Researcher: How does a small protein grip a surface where greasy side chains lie among charges and exposed loop backbone? That is the problem at this site on an ABC transporter permease from Flavobacteriaceae, possibly a single domain of it.

The target sequence is: MIRRNIDIKKLLPHRAPMLMVSHMPYLDTASCETNFDISPQCIFLQNGKLTEAGLIENAAQSCGAIVAQSYAHRNESNEIVGQAIGFISAIKKIEITDLPVVNERIMTKGKLLSRFDDENFSLCTVESTTFRNGELIVACTFNFLIQAI

The starting minibinder is: DPHIIAAYFDFVLPGLDNGLVAYIAGMLLLTPEASEEYVEKEAKKLEKALEKIAKLILKENPDLEATLKVQVAKEPEGYTIVVVVEFRKKKKN

The predicted pose of the binder on its target:
Amino acid sequence: MIRRNIDIKKLLPHRAPMLMVSHMPYLDTASCETNFDISPQCIFLQNGKLTEAGLIENAAQSCGAIVAQSYAHRNESNEIVGQAIGFISAIKKIEITDLPVVNERIMTKGKLLSRFDDENFSLCTVESTTFRNGELIVACTFNFLIQAI
Amino acid sequence: DPHIIAAYFDFVLPGLDNGLVAYIAGMLLLTPEASEEYVEKEAKKLEKALEKIAKLILKENPDLEATLKVQVAKEPEGYTIVVVVEFRKKKKN
């Protein structure tokens, strides 16, 4: 099942300035693609650059949507209506070669590698890659825990 | 609390020797019916909570320094309070 041009705010609780995804053009059961426009109001800016924390949050929110969609359903208008979820993330591996600057756009691809469901939570391993103008600048592997609310 | 719609907290340890060692991020989403006084109070509570955690981390890790940022945003769907603390190694001198 492929979904396009998804409003991530219907899947995750994050809102500006914590929200690190501007557009989500692609989402399926195991992968996503997002864009983020680095605005001057972004809380993760330092000295005109998006910090590592901002890059990690962008990746985590992008990948989180892949799993969060399983707790969502469609209303009468065929819109995705999600549930608020809480999760904890841990970094297994991270490589950052550059920090993008304000007013640039970054693109992140996320991929669900594995998922273990328990009665009260899901433990997931996800992988992300982030590009600026086609150049790879970040690669991450996360473990995160998701609880439905 | 009738004004809290959602909360999000994250504690992340990238461990980058020449960059970010760790960060903490906290977010509260409040209903649009919350008064500005209530929003300011909740923002201070979140800031103090994360500042307290940051002080404990710095006490146990004297080679680190922290930066803390607080932002409050108003949207039609409500108020968003965000506090971020980033930890990096101190420079000598």

Modeller: The binder lays a four-stranded sheet and a loop across that surface. Every structure and binding outcome here is computed, with none measured.

Researcher: Binder A6, in strand 1, grazes target P13. K69, in strand 3, rests on target I43 and hydrogen-bonds to the backbone of L45. How would binding shift with A6→G and K69→Q?

Modeller: It is predicted to strengthen, so this mutant becomes the running best. G6 makes no lasting contact, and Q69 keeps I43 without the L45 bond. Binder Q71 gains a hydrogen bond to the backbone of target Q41. That may help, but neither mutation can be credited alone.

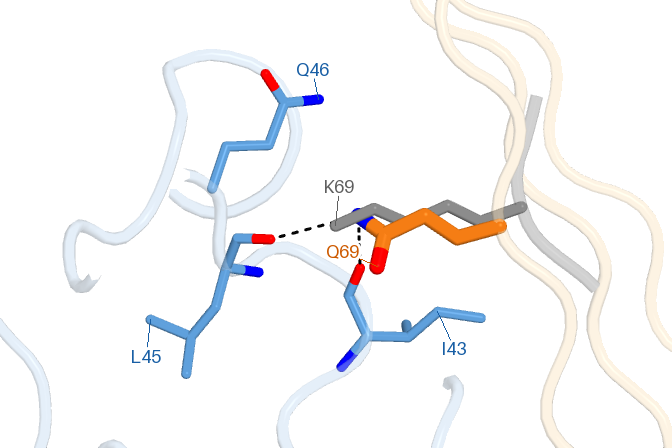
K69→Q beside target I43, L45 and Q46, with the old side chain gray, the new one orange and the target blue. Here and below, any dashes link polar atoms that lie close in one sampled model; the discussion ignores those that don't recur across predictions.

Researcher: L20, in the binder's loop, lies against target E52 and A53. Up, down or flat for L20→G?

Modeller: Sharply down in the prediction, with no reliable placement for the binder. Glycine removes the side chain and loosens the backbone, which probably costs the loop its hold on this target helix.

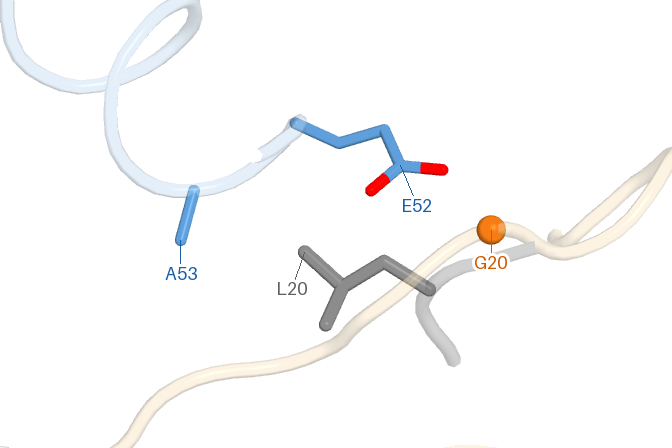
L20→G near target E52 and A53, overlaid on the earlier design's pose.

Researcher: Besides its bond to target Q41, binder Q71 in strand 3 touches target P17 and I43. Tell me if Q71→L compromises binding.

Modeller: Yes, severely, in the model. Leucine still touches P17 and I43 but cannot hydrogen-bond to Q41, which suggests that greasy contact alone is not enough here.

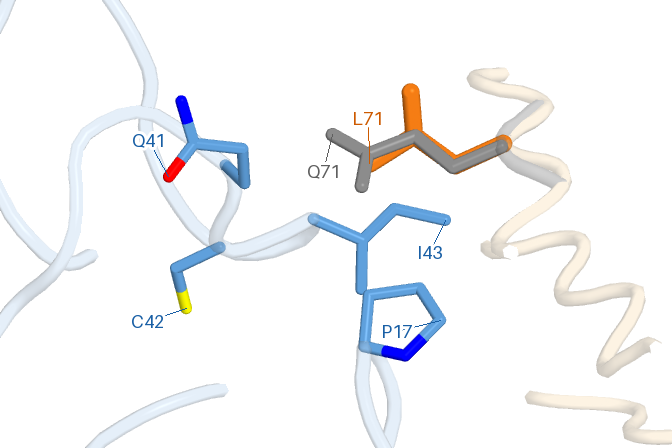
Q71→L among target P17, Q41, C42 and I43.

Researcher: Binder D10, in strand 1, sits near the like charge of target E57. What would D10→Y do?

Modeller: Binding is expected to strengthen, and the mutation joins the running best. Y10 hydrogen-bonds to target H14 and leans on H14 and M18, while binder Y8 shifts from H14 to target P13. The gain plausibly comes from trading a repulsive charge for a ring that offers both surface and a hydroxyl.

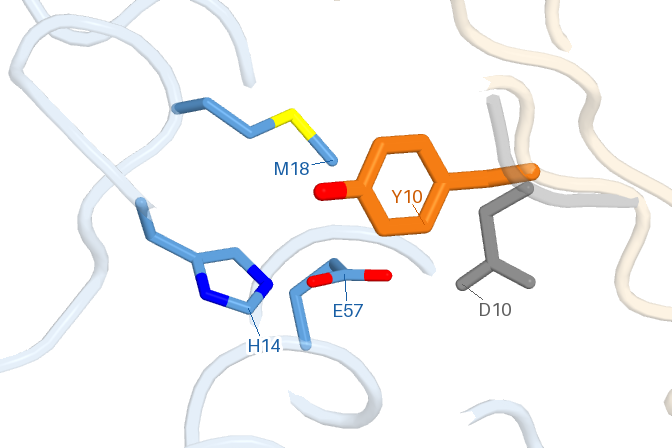
D10→Y with target H14, M18 and E57.

Researcher: Binder Y23, in strand 2, covers target A53, I56 and E57 and hydrogen-bonds to E57. Up, down or flat for Y23→F together with Q71→L, at the glutamine bonded to target Q41?

Modeller: Far down, as computed, and the complex has no dependable arrangement. Both mutations remove hydrogen-bonding groups. Q71→L is already very damaging alone, so the worth of the tyrosine hydroxyl stays unresolved.

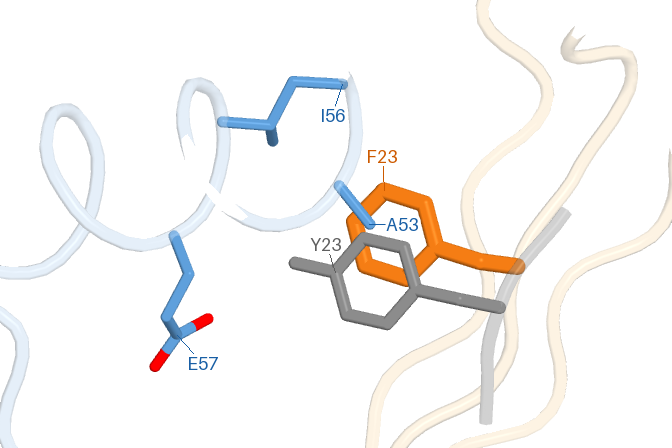
Y23→F beside target A53, I56 and E57.

Researcher: L16, in the binder's loop, touches target E52. Does L16→V compromise binding?

Modeller: It does, by prediction. Valine touches target I94 instead. Binder L20 loses its backbone hydrogen bond to E52, and Y23 no longer rests against target E57. The shorter, branched side chain may reseat the loop.

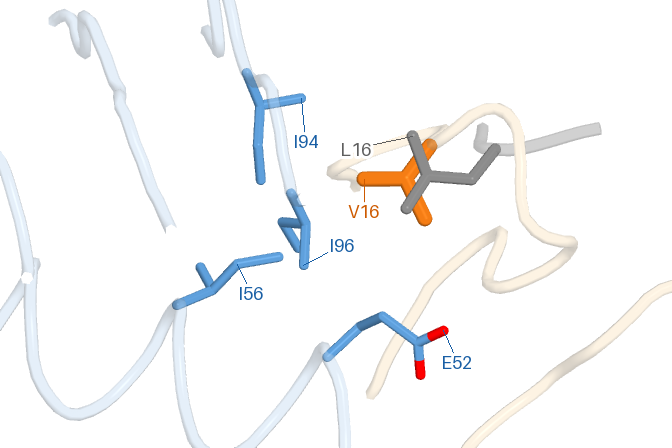
L16→V with target E52, I56, I94 and I96.

Researcher: Binder Q71 still bridges target P17, I43 and the Q41 backbone. How would binding shift with Q71→H?

Modeller: It would likely weaken. Histidine keeps only I43, and the binder's hydrogen bonds from L20 to target E52 and from T67 to target Q46 also go. Polarity alone seems insufficient, perhaps because a rigid ring cannot reach Q41 as the flexible amide does.

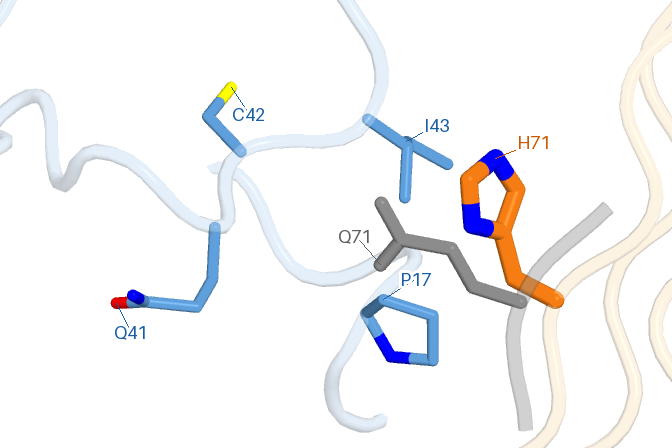
Q71→H among target P17, Q41, C42 and I43.

Researcher: Binder V70, in strand 3, has no persistent contact with the target. Up, down or flat for V70→F?

Modeller: Up in the model, and the running best takes it on. F70 only brushes target I43, and binder Y10 loses some contact with target H14, so the contacts do not explain the gain. The ring might steady the binder's own fold.

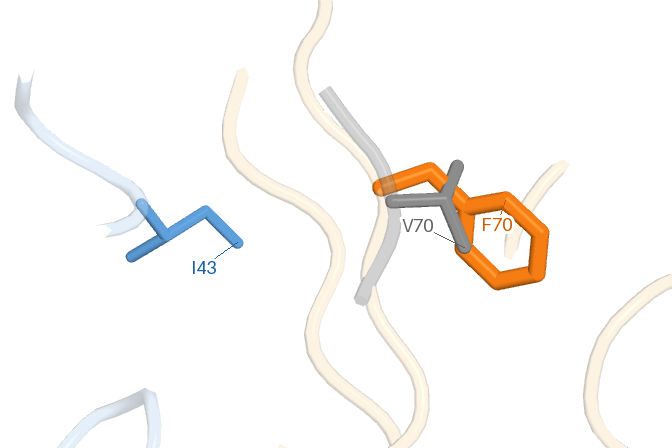
V70→F near target I43.

Researcher: Binder V82, in strand 4, nestles against target P17, M18 and I43. Tell me if V82→R compromises binding.

Modeller: Yes, predicted binding falls steeply, and no trustworthy pose emerges. A long, charged side chain probably cannot be buried in a nonpolar patch that suits compact valine.

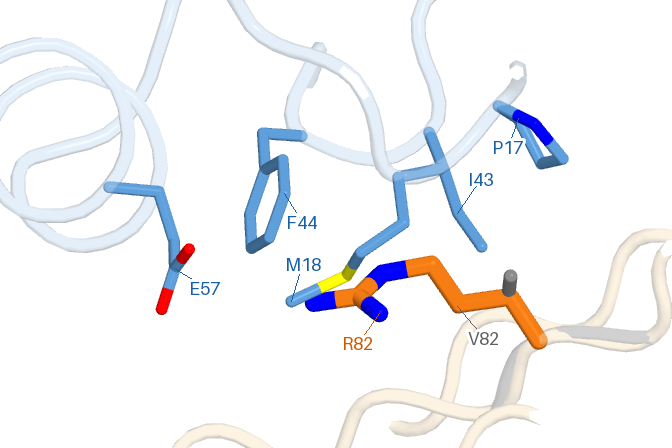
V82→R overlaid on the earlier design's pose, with target P17, M18, I43, F44 and E57.

Researcher: Binder L13, in the loop, skims target I91, and M27, in strand 2, lies on target H14 and M18. What would L13→V with M27→Y do?

Modeller: Binding is expected to weaken. V13 still skims I91. Y27 keeps both contacts and adds hydrogen bonds to the backbone of target P13 and R15, while binder T80 loses R15. The ring may crowd that loop, though either mutation could be responsible.

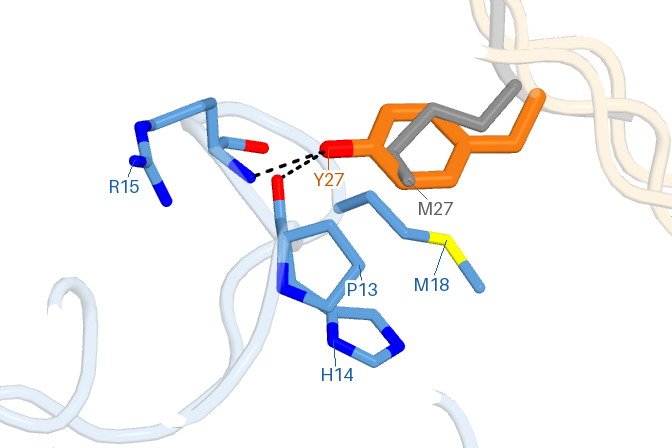
M27→Y beside target P13, H14, R15 and M18.

Researcher: Binder V12, in strand 1, meets target I88, and E77, in a loop, lightly touches target K9 and R15. Up, down or flat for V12→G with E77→Q?

Modeller: Down, as modelled. G12 merely grazes target I91, Q77 has no regular partner, and binder Y10 loses its hydrogen bond to target H14. Less hydrophobic cover or the missing negative charge could each contribute.

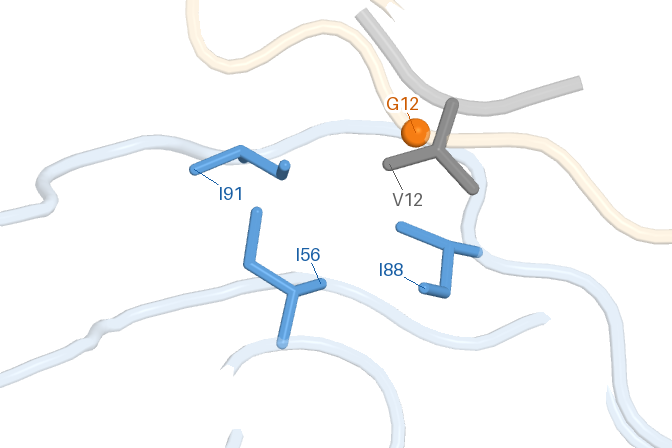
V12→G with target I56, I88 and I91.

Researcher: Binder L29, in strand 2, rests on target R15. Does L29→F compromise binding?

Modeller: Yes, heavily, according to the prediction. Phenylalanine keeps R15 and adds target P13, so the contacts give no clear reason. The ring may be awkward to fit there.

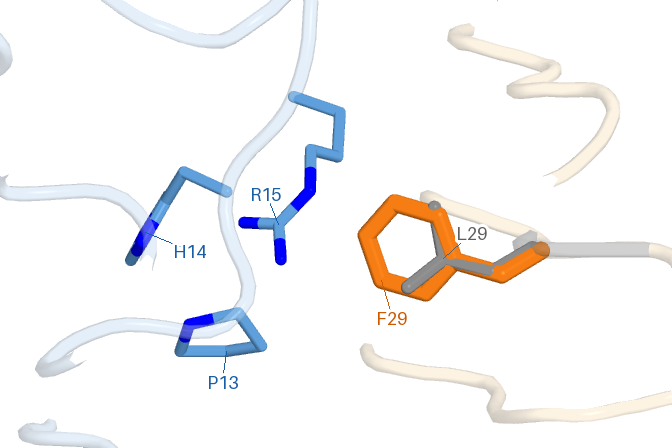
L29→F beside target P13, H14 and R15.

Researcher: Binder Y8, in strand 1, touches target P13 and I85. L20 lies on target E52 and A53, with its backbone bonded to E52. How would binding shift with Y8→F and L20→I?

Modeller: It would probably weaken. Both new side chains keep their neighbours, but the backbone bond disappears and binder Y23 comes off target E57. Isoleucine's branching near the backbone may disturb the loop, although Y8→F could share the blame.

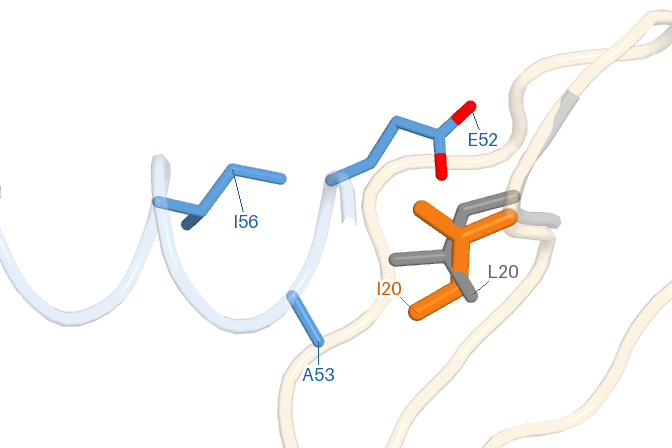
L20→I with target E52, A53 and I56.

Researcher: Up, down or flat for Q71→T, where the binder's glutamine touches target P17 and I43 and bonds to Q41?

Modeller: Steeply down, by prediction. Threonine keeps only P17 and is probably too short for the rest. Like leucine and histidine, it misses the Q41 bond, which points to glutamine's combination of reach and amide.

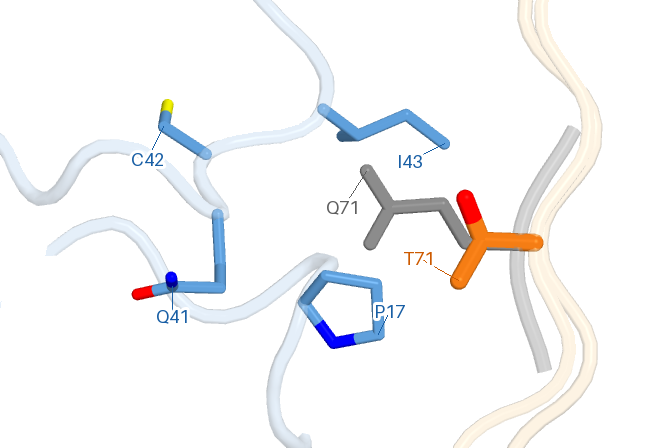
Q71→T among target P17, Q41, C42 and I43.

Researcher: Binder L20 holds target E52 and A53, and L29 lies on target R15. Tell me if L20→Y with L29→Q compromises binding.

Modeller: Yes, the computed loss is large. Y20 finds no stable contact, and binder P14 leaves target I56 and I91, while Q29 hydrogen-bonds to the backbone of target P13. Tyrosine may be too bulky for leucine's place, but the two effects cannot be separated.

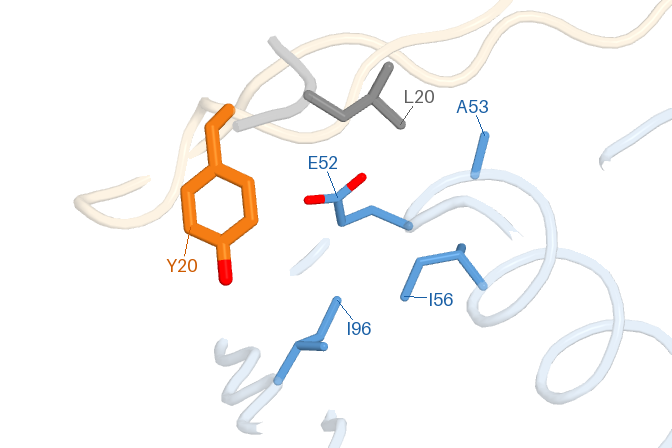
L20→Y with target E52, A53, I56 and I96.

Researcher: Which design is best overall?

Modeller: The one carrying A6→G, D10→Y, K69→Q and V70→F. It is predicted to bind far better than the start, with a confidently modelled interface.

Its sequence is: DPHIIGAYFYFVLPGLDNGLVAYIAGMLLLTPEASEEYVEKEAKKLEKALEKIAKLILKENPDLEATLQFQVAKEPEGYTIVVVVEFRKKKKN

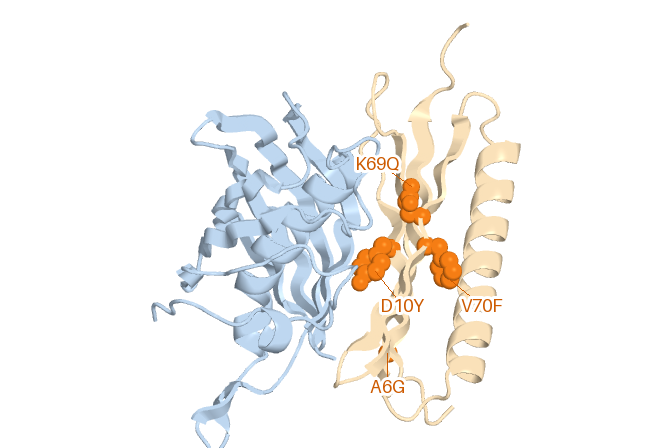
The whole final complex, with the target pale blue, the binder pale orange and side chains that differ from the start as orange spheres.

Researcher: What does this target want from a binder?

Modeller: The predictions favor compact nonpolar side chains at the centre, with binder V82 against target P17, M18 and I43, and V84 beside it on I43 and F44. They favor leucines at binder positions 16 and 20, seating the loop by target E52 and A53, and at 29, against target R15.

Among polar contacts, they favor glutamine at binder 71 for the target's Q41 backbone, and tyrosine at 10 for target H14 and M18. The best design also keeps binder Y23 bonded to target E57 and R88 paired with target E52, though neither is tested alone. Phenylalanine is preferred to valine at binder 70, for unclear reasons.

They disfavor an acid at binder 10 near target E57, arginine at 82, glycine at 20, phenylalanine at 29, and leucine, histidine or threonine at 71. Extra contacts alone do not ensure better predicted binding.